# Fitting a minibinder to an Aliivibrio DUF1090 protein

We begin on the surface the binder covers: two mostly helical patches of a DUF1090 domain-containing protein from Aliivibrio. One mixes small and hydrophobic residues with a few polar ones, and the other is rich in glutamate and aspartate.

Here is the target: MKKKTSRLFFISAMSCSGLLFGLSTAQAAATLDCSTQVGCAQKSCEIEKQISIAEENGNDHKVAGLNIALTEVTTYCTNDDIKGDLREEIEELNEEIAENHSDLIEAKQDQKEDKIKKYQQKIAEKEQKIDDLKKELLRIK

And here is our starting minibinder, 66 residues long: FAFLLVDLDKLTPGQAAKFYALQYRYEQIMRALERRKGKKGKKRRRATRDLNEFKRDFFKWVRKLQ

Backbone model:
């Protein structure tokens, strides 16, 4: 039969106070800090992060498949397209806010307190999302 | 989705890479659809069209495996 080397058991993946999780290296895969990237560079960064995870998992076929996806981004993505997509999302959110305001008016007329709070929350969340998208849009040159 | 129609153990390395590229493409389409759940905008229609194109491409590819 096969020979087996016995190993000492500390906390294997967590040797440094268990928080080694190796730096939880999901965090090493995530050491690509894609939040500092914008537009097409951010898309590429996110695929590269997934490639790193697939490499750590030993899934060579997935690495190759993700490299196909990465090549499509590096070949075809333009920042103008990304900015257009952001503007369209903002436009759609504004349309949804208009619908939510109509729903809010109806809820107030019907004195439905739970619905009033629901629609106020939905509007606030979408307004925050629009602000975030506008900030991202300004970051893309 | 019908990814269960594909037995990874029987694929060549190039076919396996293609399978994962298709899976990634599908995941991006499904994220776009989830972000627009219940919506009617241009982005929802584009994502629906992308799904239909993906389905045609996927089943065409599966037929080539046979």
């Amino acid at each position: 039969m096969k020979k087996k080397t016995s190993r000492l058991f500390f906390i294997s993946a967590m040797s440094c106070s268990g928080l080694l999780f190796g730096l939880s290296t999901a965090q090493a895969a995530a050491t690509l800090d894609c939040s500092t990237q914008v537009g097409c560079a951010q898309k590429s960064c996110e695929i590269e992060k997934q490639i790193s995870i697939a490499e750590e998992n030993g899934n060579d076929h997935k690495v190759a498949g993700l490299n196909i996806a990465l090549t499509e981004v590096t070949t075809y993505c333009t920042n103008d397209d990304i900015k257009g997509d952001l503007r369209e999302e903002i436009e759609e959110l504004n349309e949804e806010i208009a619908e939510n305001h109509s729903d809010l008016i109806e809820a107030k007329q019907d004195q439905k307190e739970d619905k009033i709070k629901k629609y106020q929350q939905k509007i606030a969340e979408k307004e925050q999302k629009i602000d975030d998208l506008k900030k991202e849009l300004l970051r893309i040159k | 989705f019908a990814f269960l129609l594909v037995d990874l153990d029987k694929l060549t390395p190039g076919q396996a890479a293609k399978f994962y590229a298709l899976q990634y493409r599908y995941e991006q389409i499904m994220r776009a659809l989830e972000r627009r759940k219940g919506k009617k905008g241009k982005k929802r229609r584009r994502a629906t069209r992308d799904l239909n194109e993906f389905k045609r491409d996927f089943f065409k590819w599966v037929r080539k495996l046979q």

The binder's first helix lies across the mixed patch, around target His61 and Leu66, while its loop and second helix meet the acidic patch, from target Asp85 to Glu96. Every structure and every change in binding here is computed, not measured. Each round makes its substitutions in the best design so far, which we call the incumbent.

## 1. Tyrosine 24 to asparagine, arginine 44 to glycine

Binder Tyr24, in the first helix, rests against target Ile47, Gln50, Leu66 and Ala69, while binder Arg44, in the second, has no lasting partner on the target. Together, the substitutions are predicted to destabilize the complex severely. No reliable pose emerges. Lost ring packing or a helix loosened by glycine could be responsible, and we cannot separate them.

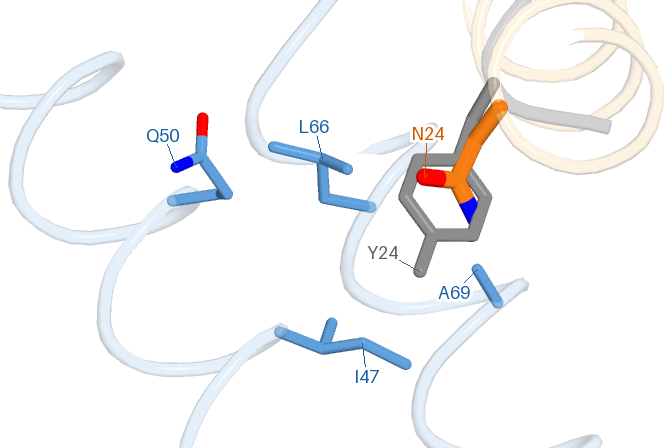
Tyrosine 24 to asparagine, with the old side chain gray, the new one orange, and target Ile47, Gln50, Leu66 and Ala69 blue. Only one of the repeated predictions is pictured each time, with dashes for its possible hydrogen bonds; the text goes by what most predictions agree on, which may be fewer bonds.

## 2. Alanine 16 to glycine, tyrosine 20 to histidine

Both binder residues touch target His61 from the first helix, and Tyr20 also meets target Lys62 and hydrogen-bonds to Asn59. The pair is predicted to diminish binding sharply. The binder cannot be placed with confidence. Glycine may weaken the helix, and histidine may lack tyrosine's reach, but neither is tested alone.

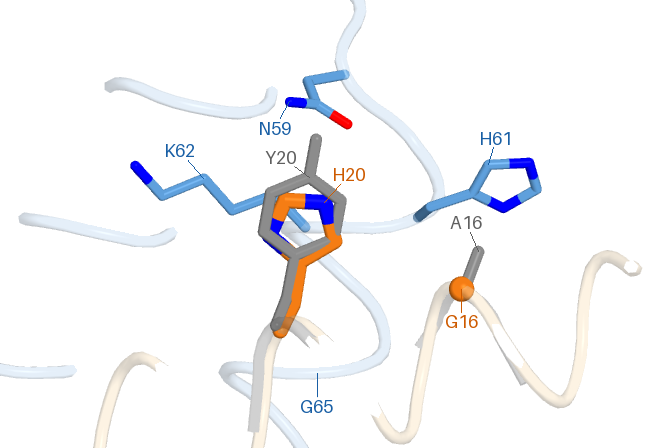
Alanine 16 to glycine and tyrosine 20 to histidine, laid onto the earlier pose beside target Asn59, His61, Lys62 and Gly65.

## 3. Lysine 39 to histidine

In the binder's loop, Lys39 lies against target Glu96 and forms a salt bridge with it. Histidine is predicted to stabilize the complex, and this variant becomes the incumbent. His39 still touches Glu96, without the bridge. As the pose shifts, binder Tyr20 settles against target Asn59, and binder Arg35 pairs with target Glu89 while approaching the like-charged Lys129. The gain may come from this wider rearrangement.

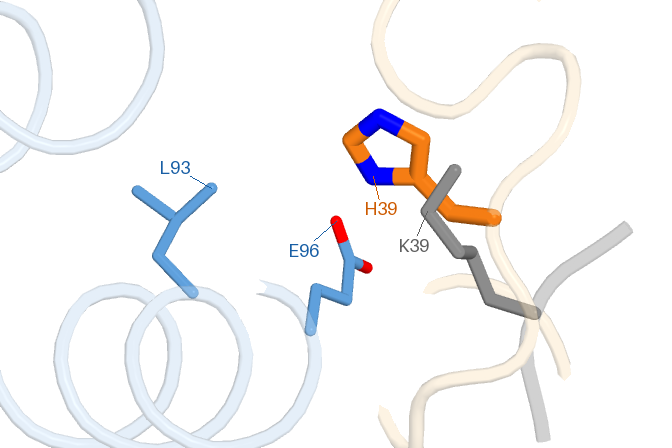
Lysine 39 to histidine, with target Leu93 and Glu96.

## 4. Glutamate 27 to arginine

Glu27, in the binder's first helix, only grazes target Gln50. Reversing its charge is predicted to diminish binding greatly. We get no dependable pose, and so faint a contact does not explain so large a loss.

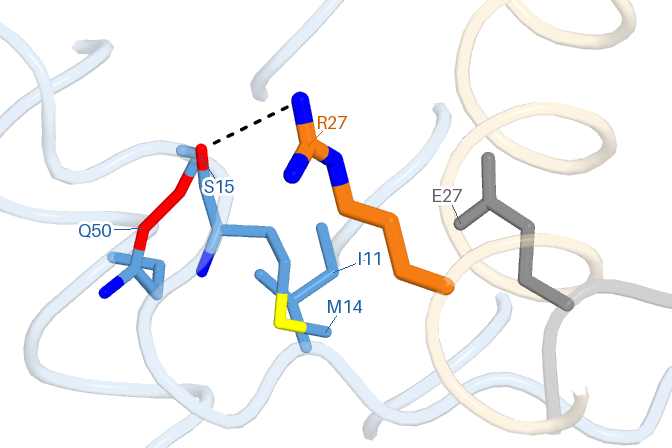
Glutamate 27 to arginine, near target Ile11, Met14, Ser15 and Gln50.

## 5. Tyrosine 24 to phenylalanine

Here we remove just the hydroxyl from binder Tyr24, which sits among target Ile47, Gln50, Leu66 and Ala69. The substitution is predicted to destabilize the complex. In a shifted pose, the ring keeps its hydrophobic partners but loses Gln50, suggesting that the hydroxyl suits the polar edge of this patch.

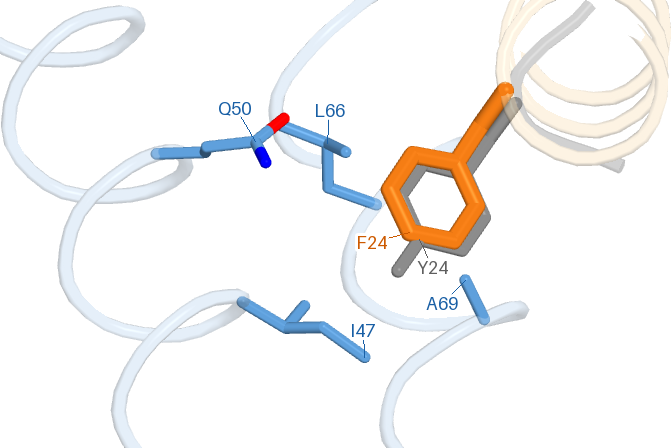
Tyrosine 24 to phenylalanine, among target Ile47, Gln50, Leu66 and Ala69.

## 6. Lysine 42 to isoleucine

Lys42, in the binder's second helix, makes a backbone hydrogen bond to target Glu92. Isoleucine is predicted to diminish binding. That bond survives, but the pose moves, and binder Arg35 leaves target Glu89 and Lys129. A flexible, positive side chain probably suits these acidic surroundings better than an uncharged one.

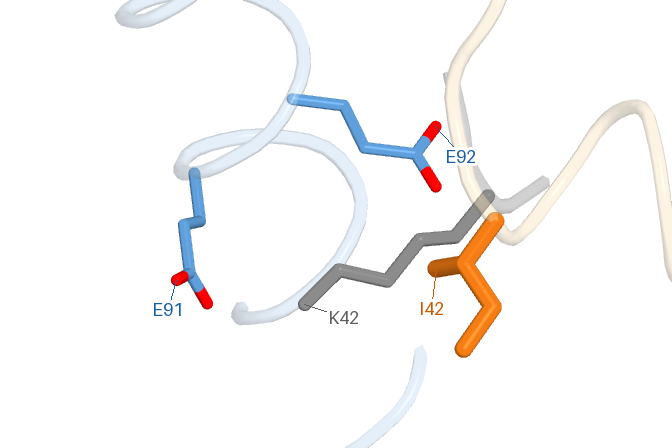
Lysine 42 to isoleucine, beside target Glu91 and Glu92.

## 7. Alanine 16 to leucine

Back on the first helix, binder Ala16 sets its methyl group against target His61. With leucine, the prediction is a strongly destabilized complex. Leu16 still reaches His61, but the binder shifts and its Arg35 parts from target Glu89 and Lys129. The extra bulk likely prevents the helix from seating closely.

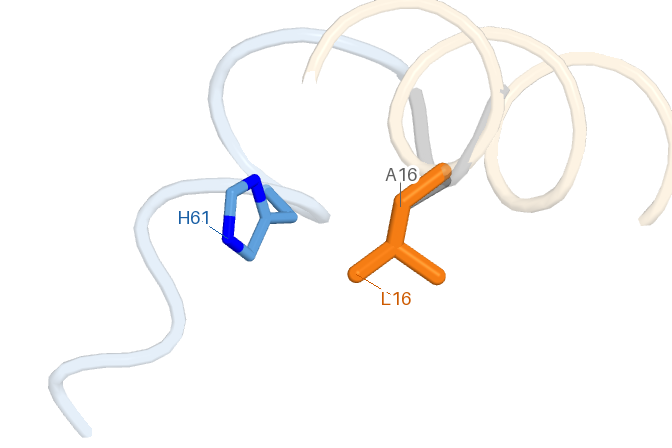
Alanine 16 to leucine, next to target His61.

## 8. Tyrosine 24 to isoleucine

This round puts a branched aliphatic side chain where binder Tyr24 meets target Ile47, Gln50, Leu66 and Ala69. It is predicted to diminish binding drastically. No convincing arrangement appears. Hydrophobic character alone seems unable to replace the reach and flat face of the ring.

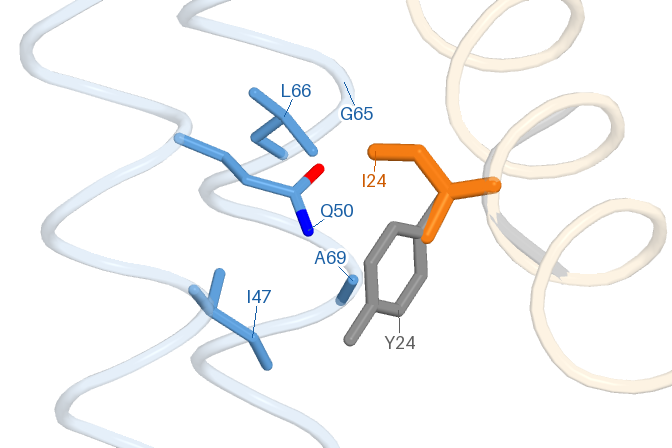
Tyrosine 24 to isoleucine, laid onto the earlier pose among target Ile47, Gln50, Gly65, Leu66 and Ala69.

## 9. Tyrosine 20 to alanine

Binder Tyr20 lies along target Asn59, His61 and Lys62, with a hydrogen bond to Asn59. Trimming it to alanine is predicted to destabilize the complex greatly. The binder's placement becomes uncertain, plausibly because a methyl group supplies neither the broad packing nor the hydrogen bond.

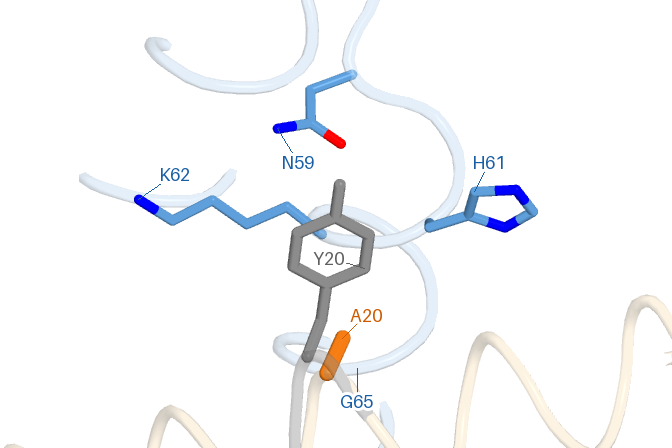
Tyrosine 20 to alanine, with target Asn59, His61, Lys62 and Gly65.

## 10. Proline 13 to leucine

Pro13, early in the binder's first helix, leans on target His61. Leucine is predicted to diminish binding steeply, and it leaves no trustworthy pose. Proline's compact, rigid ring may both shape the start of the helix and fit where leucine cannot.

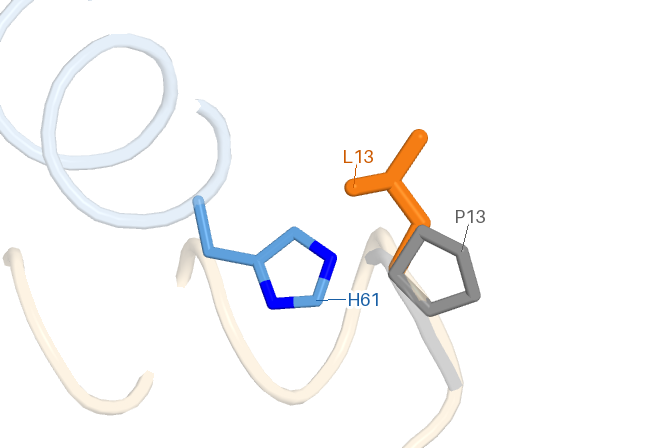
Proline 13 to leucine, beside target His61.

## 11. Alanine 17 to phenylalanine

Binder Ala17 faces target Ala64, one small residue against another across two helices. Phenylalanine is predicted to destabilize the complex severely. Without a settled pose we can only infer the cause, but there is probably no room for a ring here.

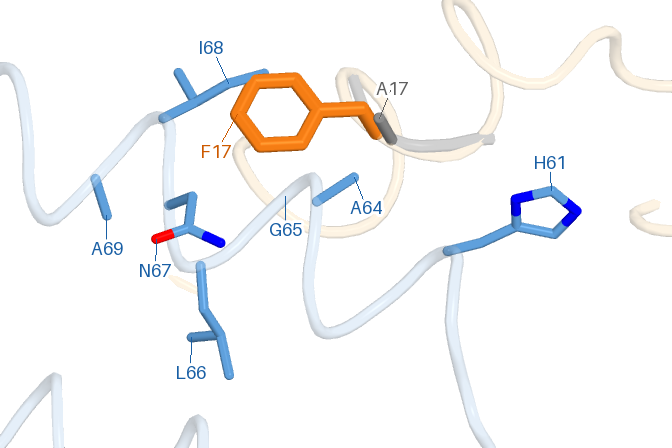
Alanine 17 to phenylalanine, laid onto the earlier pose near target His61, Ala64, Gly65 and Ile68.

## 12. Lysine 42 to tyrosine

We return to binder Lys42 and its backbone hydrogen bond to target Glu92. Tyrosine is predicted to diminish binding. As with isoleucine, the bond persists, the pose shifts, and binder Arg35 draws away from target Glu89 and Lys129. Such different replacements faring alike suggests that lysine's charge or flexibility matters.

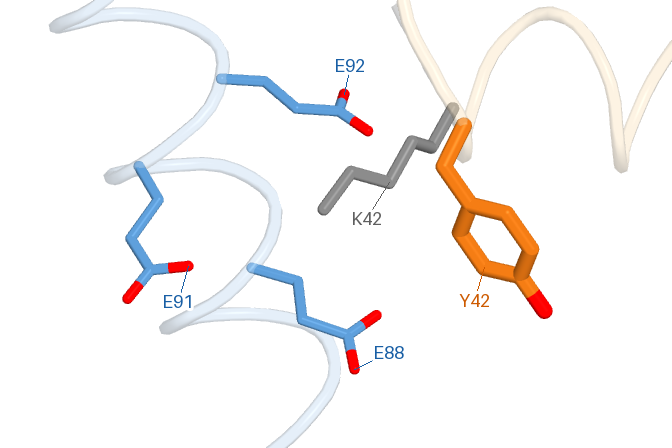
Lysine 42 to tyrosine, with target Glu88, Glu91 and Glu92.

## 13. Lysine 43 to histidine

Next door, binder Lys43 touches target Asp85, Glu88 and Glu92, with salt bridges to Asp85 and Glu88 and a backbone hydrogen bond to Glu92. Histidine is predicted to leave binding essentially unchanged, so the incumbent stays. His43 gives up the bridges but keeps the rest, adding contact with target Glu89 and a hydrogen bond to Glu88. These gains appear to offset the loss.

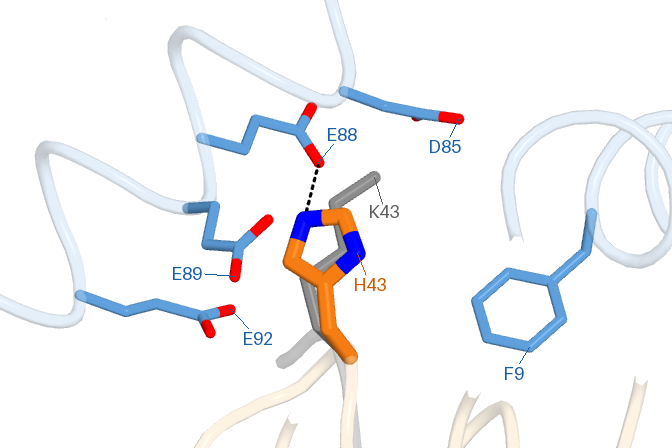
Lysine 43 to histidine, among target Asp85, Glu88, Glu89 and Glu92.

## 14. Histidine 39 to arginine

In the loop, binder His39 rests against target Glu96. Arginine is predicted to boost binding greatly, giving us a new incumbent. In a shifted pose, Arg39 forms salt bridges with target Glu89, Glu92 and Glu96 and lies against Leu93 and Glu96. Lysine is also positive, so the likely advantage is arginine's longer reach and broad guanidinium group. Notice that binder Arg35 leaves target Glu89 and Lys129 here too, so that change alone does not decide an outcome.

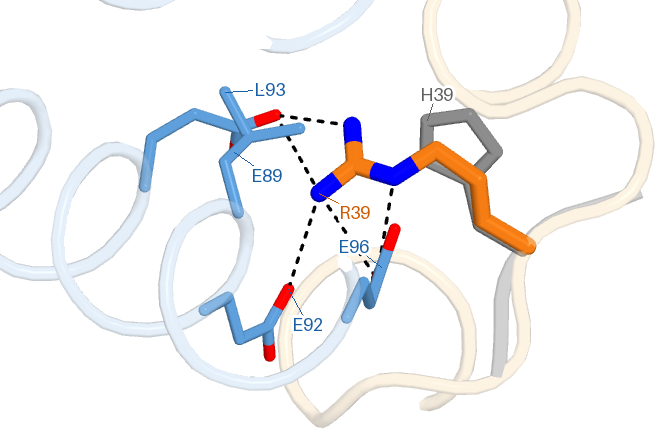
Histidine 39 to arginine, with target Glu89, Glu92, Leu93 and Glu96.

## 15. Tyrosine 24 to leucine

Leucine now takes the place of binder Tyr24 against target Ile47, Gln50, Leu66 and Ala69. The substitution is predicted to destabilize the complex heavily, and the pose is unresolved. Since leucine is comfortable in helices, the missing ring is a likelier cause than a disturbed backbone.

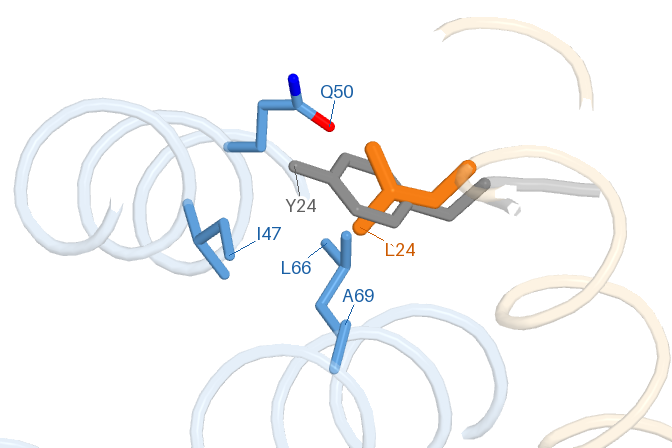
Tyrosine 24 to leucine, among target Ile47, Gln50, Leu66 and Ala69.

## 16. Arginine 36 to tyrosine, lysine 43 to leucine

Binder Arg36, late in the first helix, forms a salt bridge with target Glu89. Binder Lys43 bridges to target Asp85 and Glu88, and touches Glu92 with a backbone hydrogen bond. Together, the substitutions are predicted to stabilize the complex, and both enter the incumbent.

Tyr36 now lies against Glu89, and Leu43 against Asp85, Glu88 and Glu89, without the old polar bonds. The pose shifts, returning binder Arg35 to its bridge with target Glu89, near Lys129. Packing along the acidic side chains may outweigh the lost bridges, though we cannot credit either substitution alone.

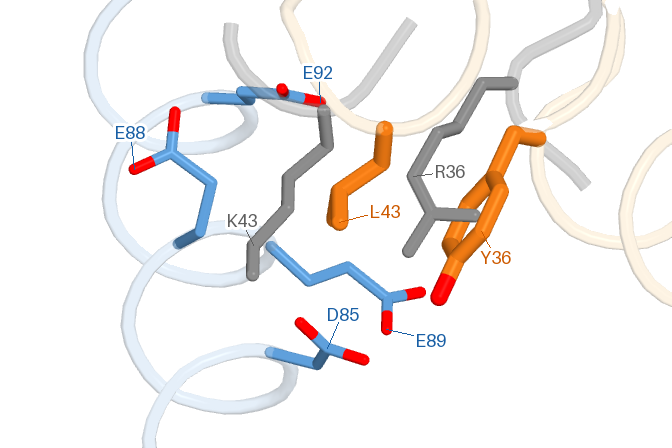
Arginine 36 to tyrosine and lysine 43 to leucine, with target Asp85, Glu88, Glu89 and Glu92.

## What this target wants from a binder

The best design overall carries Tyr36, Arg39 and Leu43, a combination predicted to boost binding greatly over the start, with a confidently modelled interface.

Its sequence is: FAFLLVDLDKLTPGQAAKFYALQYRYEQIMRALERYKGRKGKLRRRATRDLNEFKRDFFKWVRKLQ

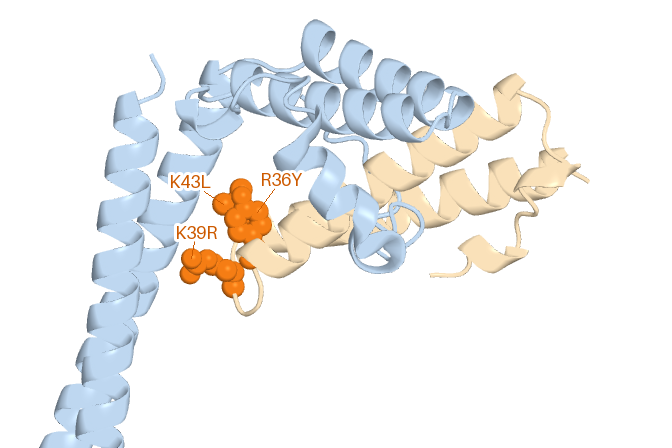
The whole final complex, with the target pale blue, the binder pale orange, and side chains that differ from the start as orange spheres.

On the mixed patch, the predictions favor tyrosines at binder positions 20 and 24, offering broad rings with polar tips. At 24, phenylalanine costs less than isoleucine or leucine. They also favor compact binder residues, Pro13, Ala16 and Ala17, against target His61 and Ala64. Avoid added bulk there, and avoid arginine at binder position 27.

On the acidic patch, the predictions favor arginine at binder position 39, spanning target Glu89, Glu92 and Glu96, and lysine over isoleucine or tyrosine at binder position 42. Binder Arg35 and Arg46 also form salt bridges, though neither is varied. Positive charge is not needed everywhere: binder position 43 tolerates histidine, and leucine there is favored in combination with Tyr36. The modelled preference is for charge where it can reach a cluster of carboxylates, with close packing alongside.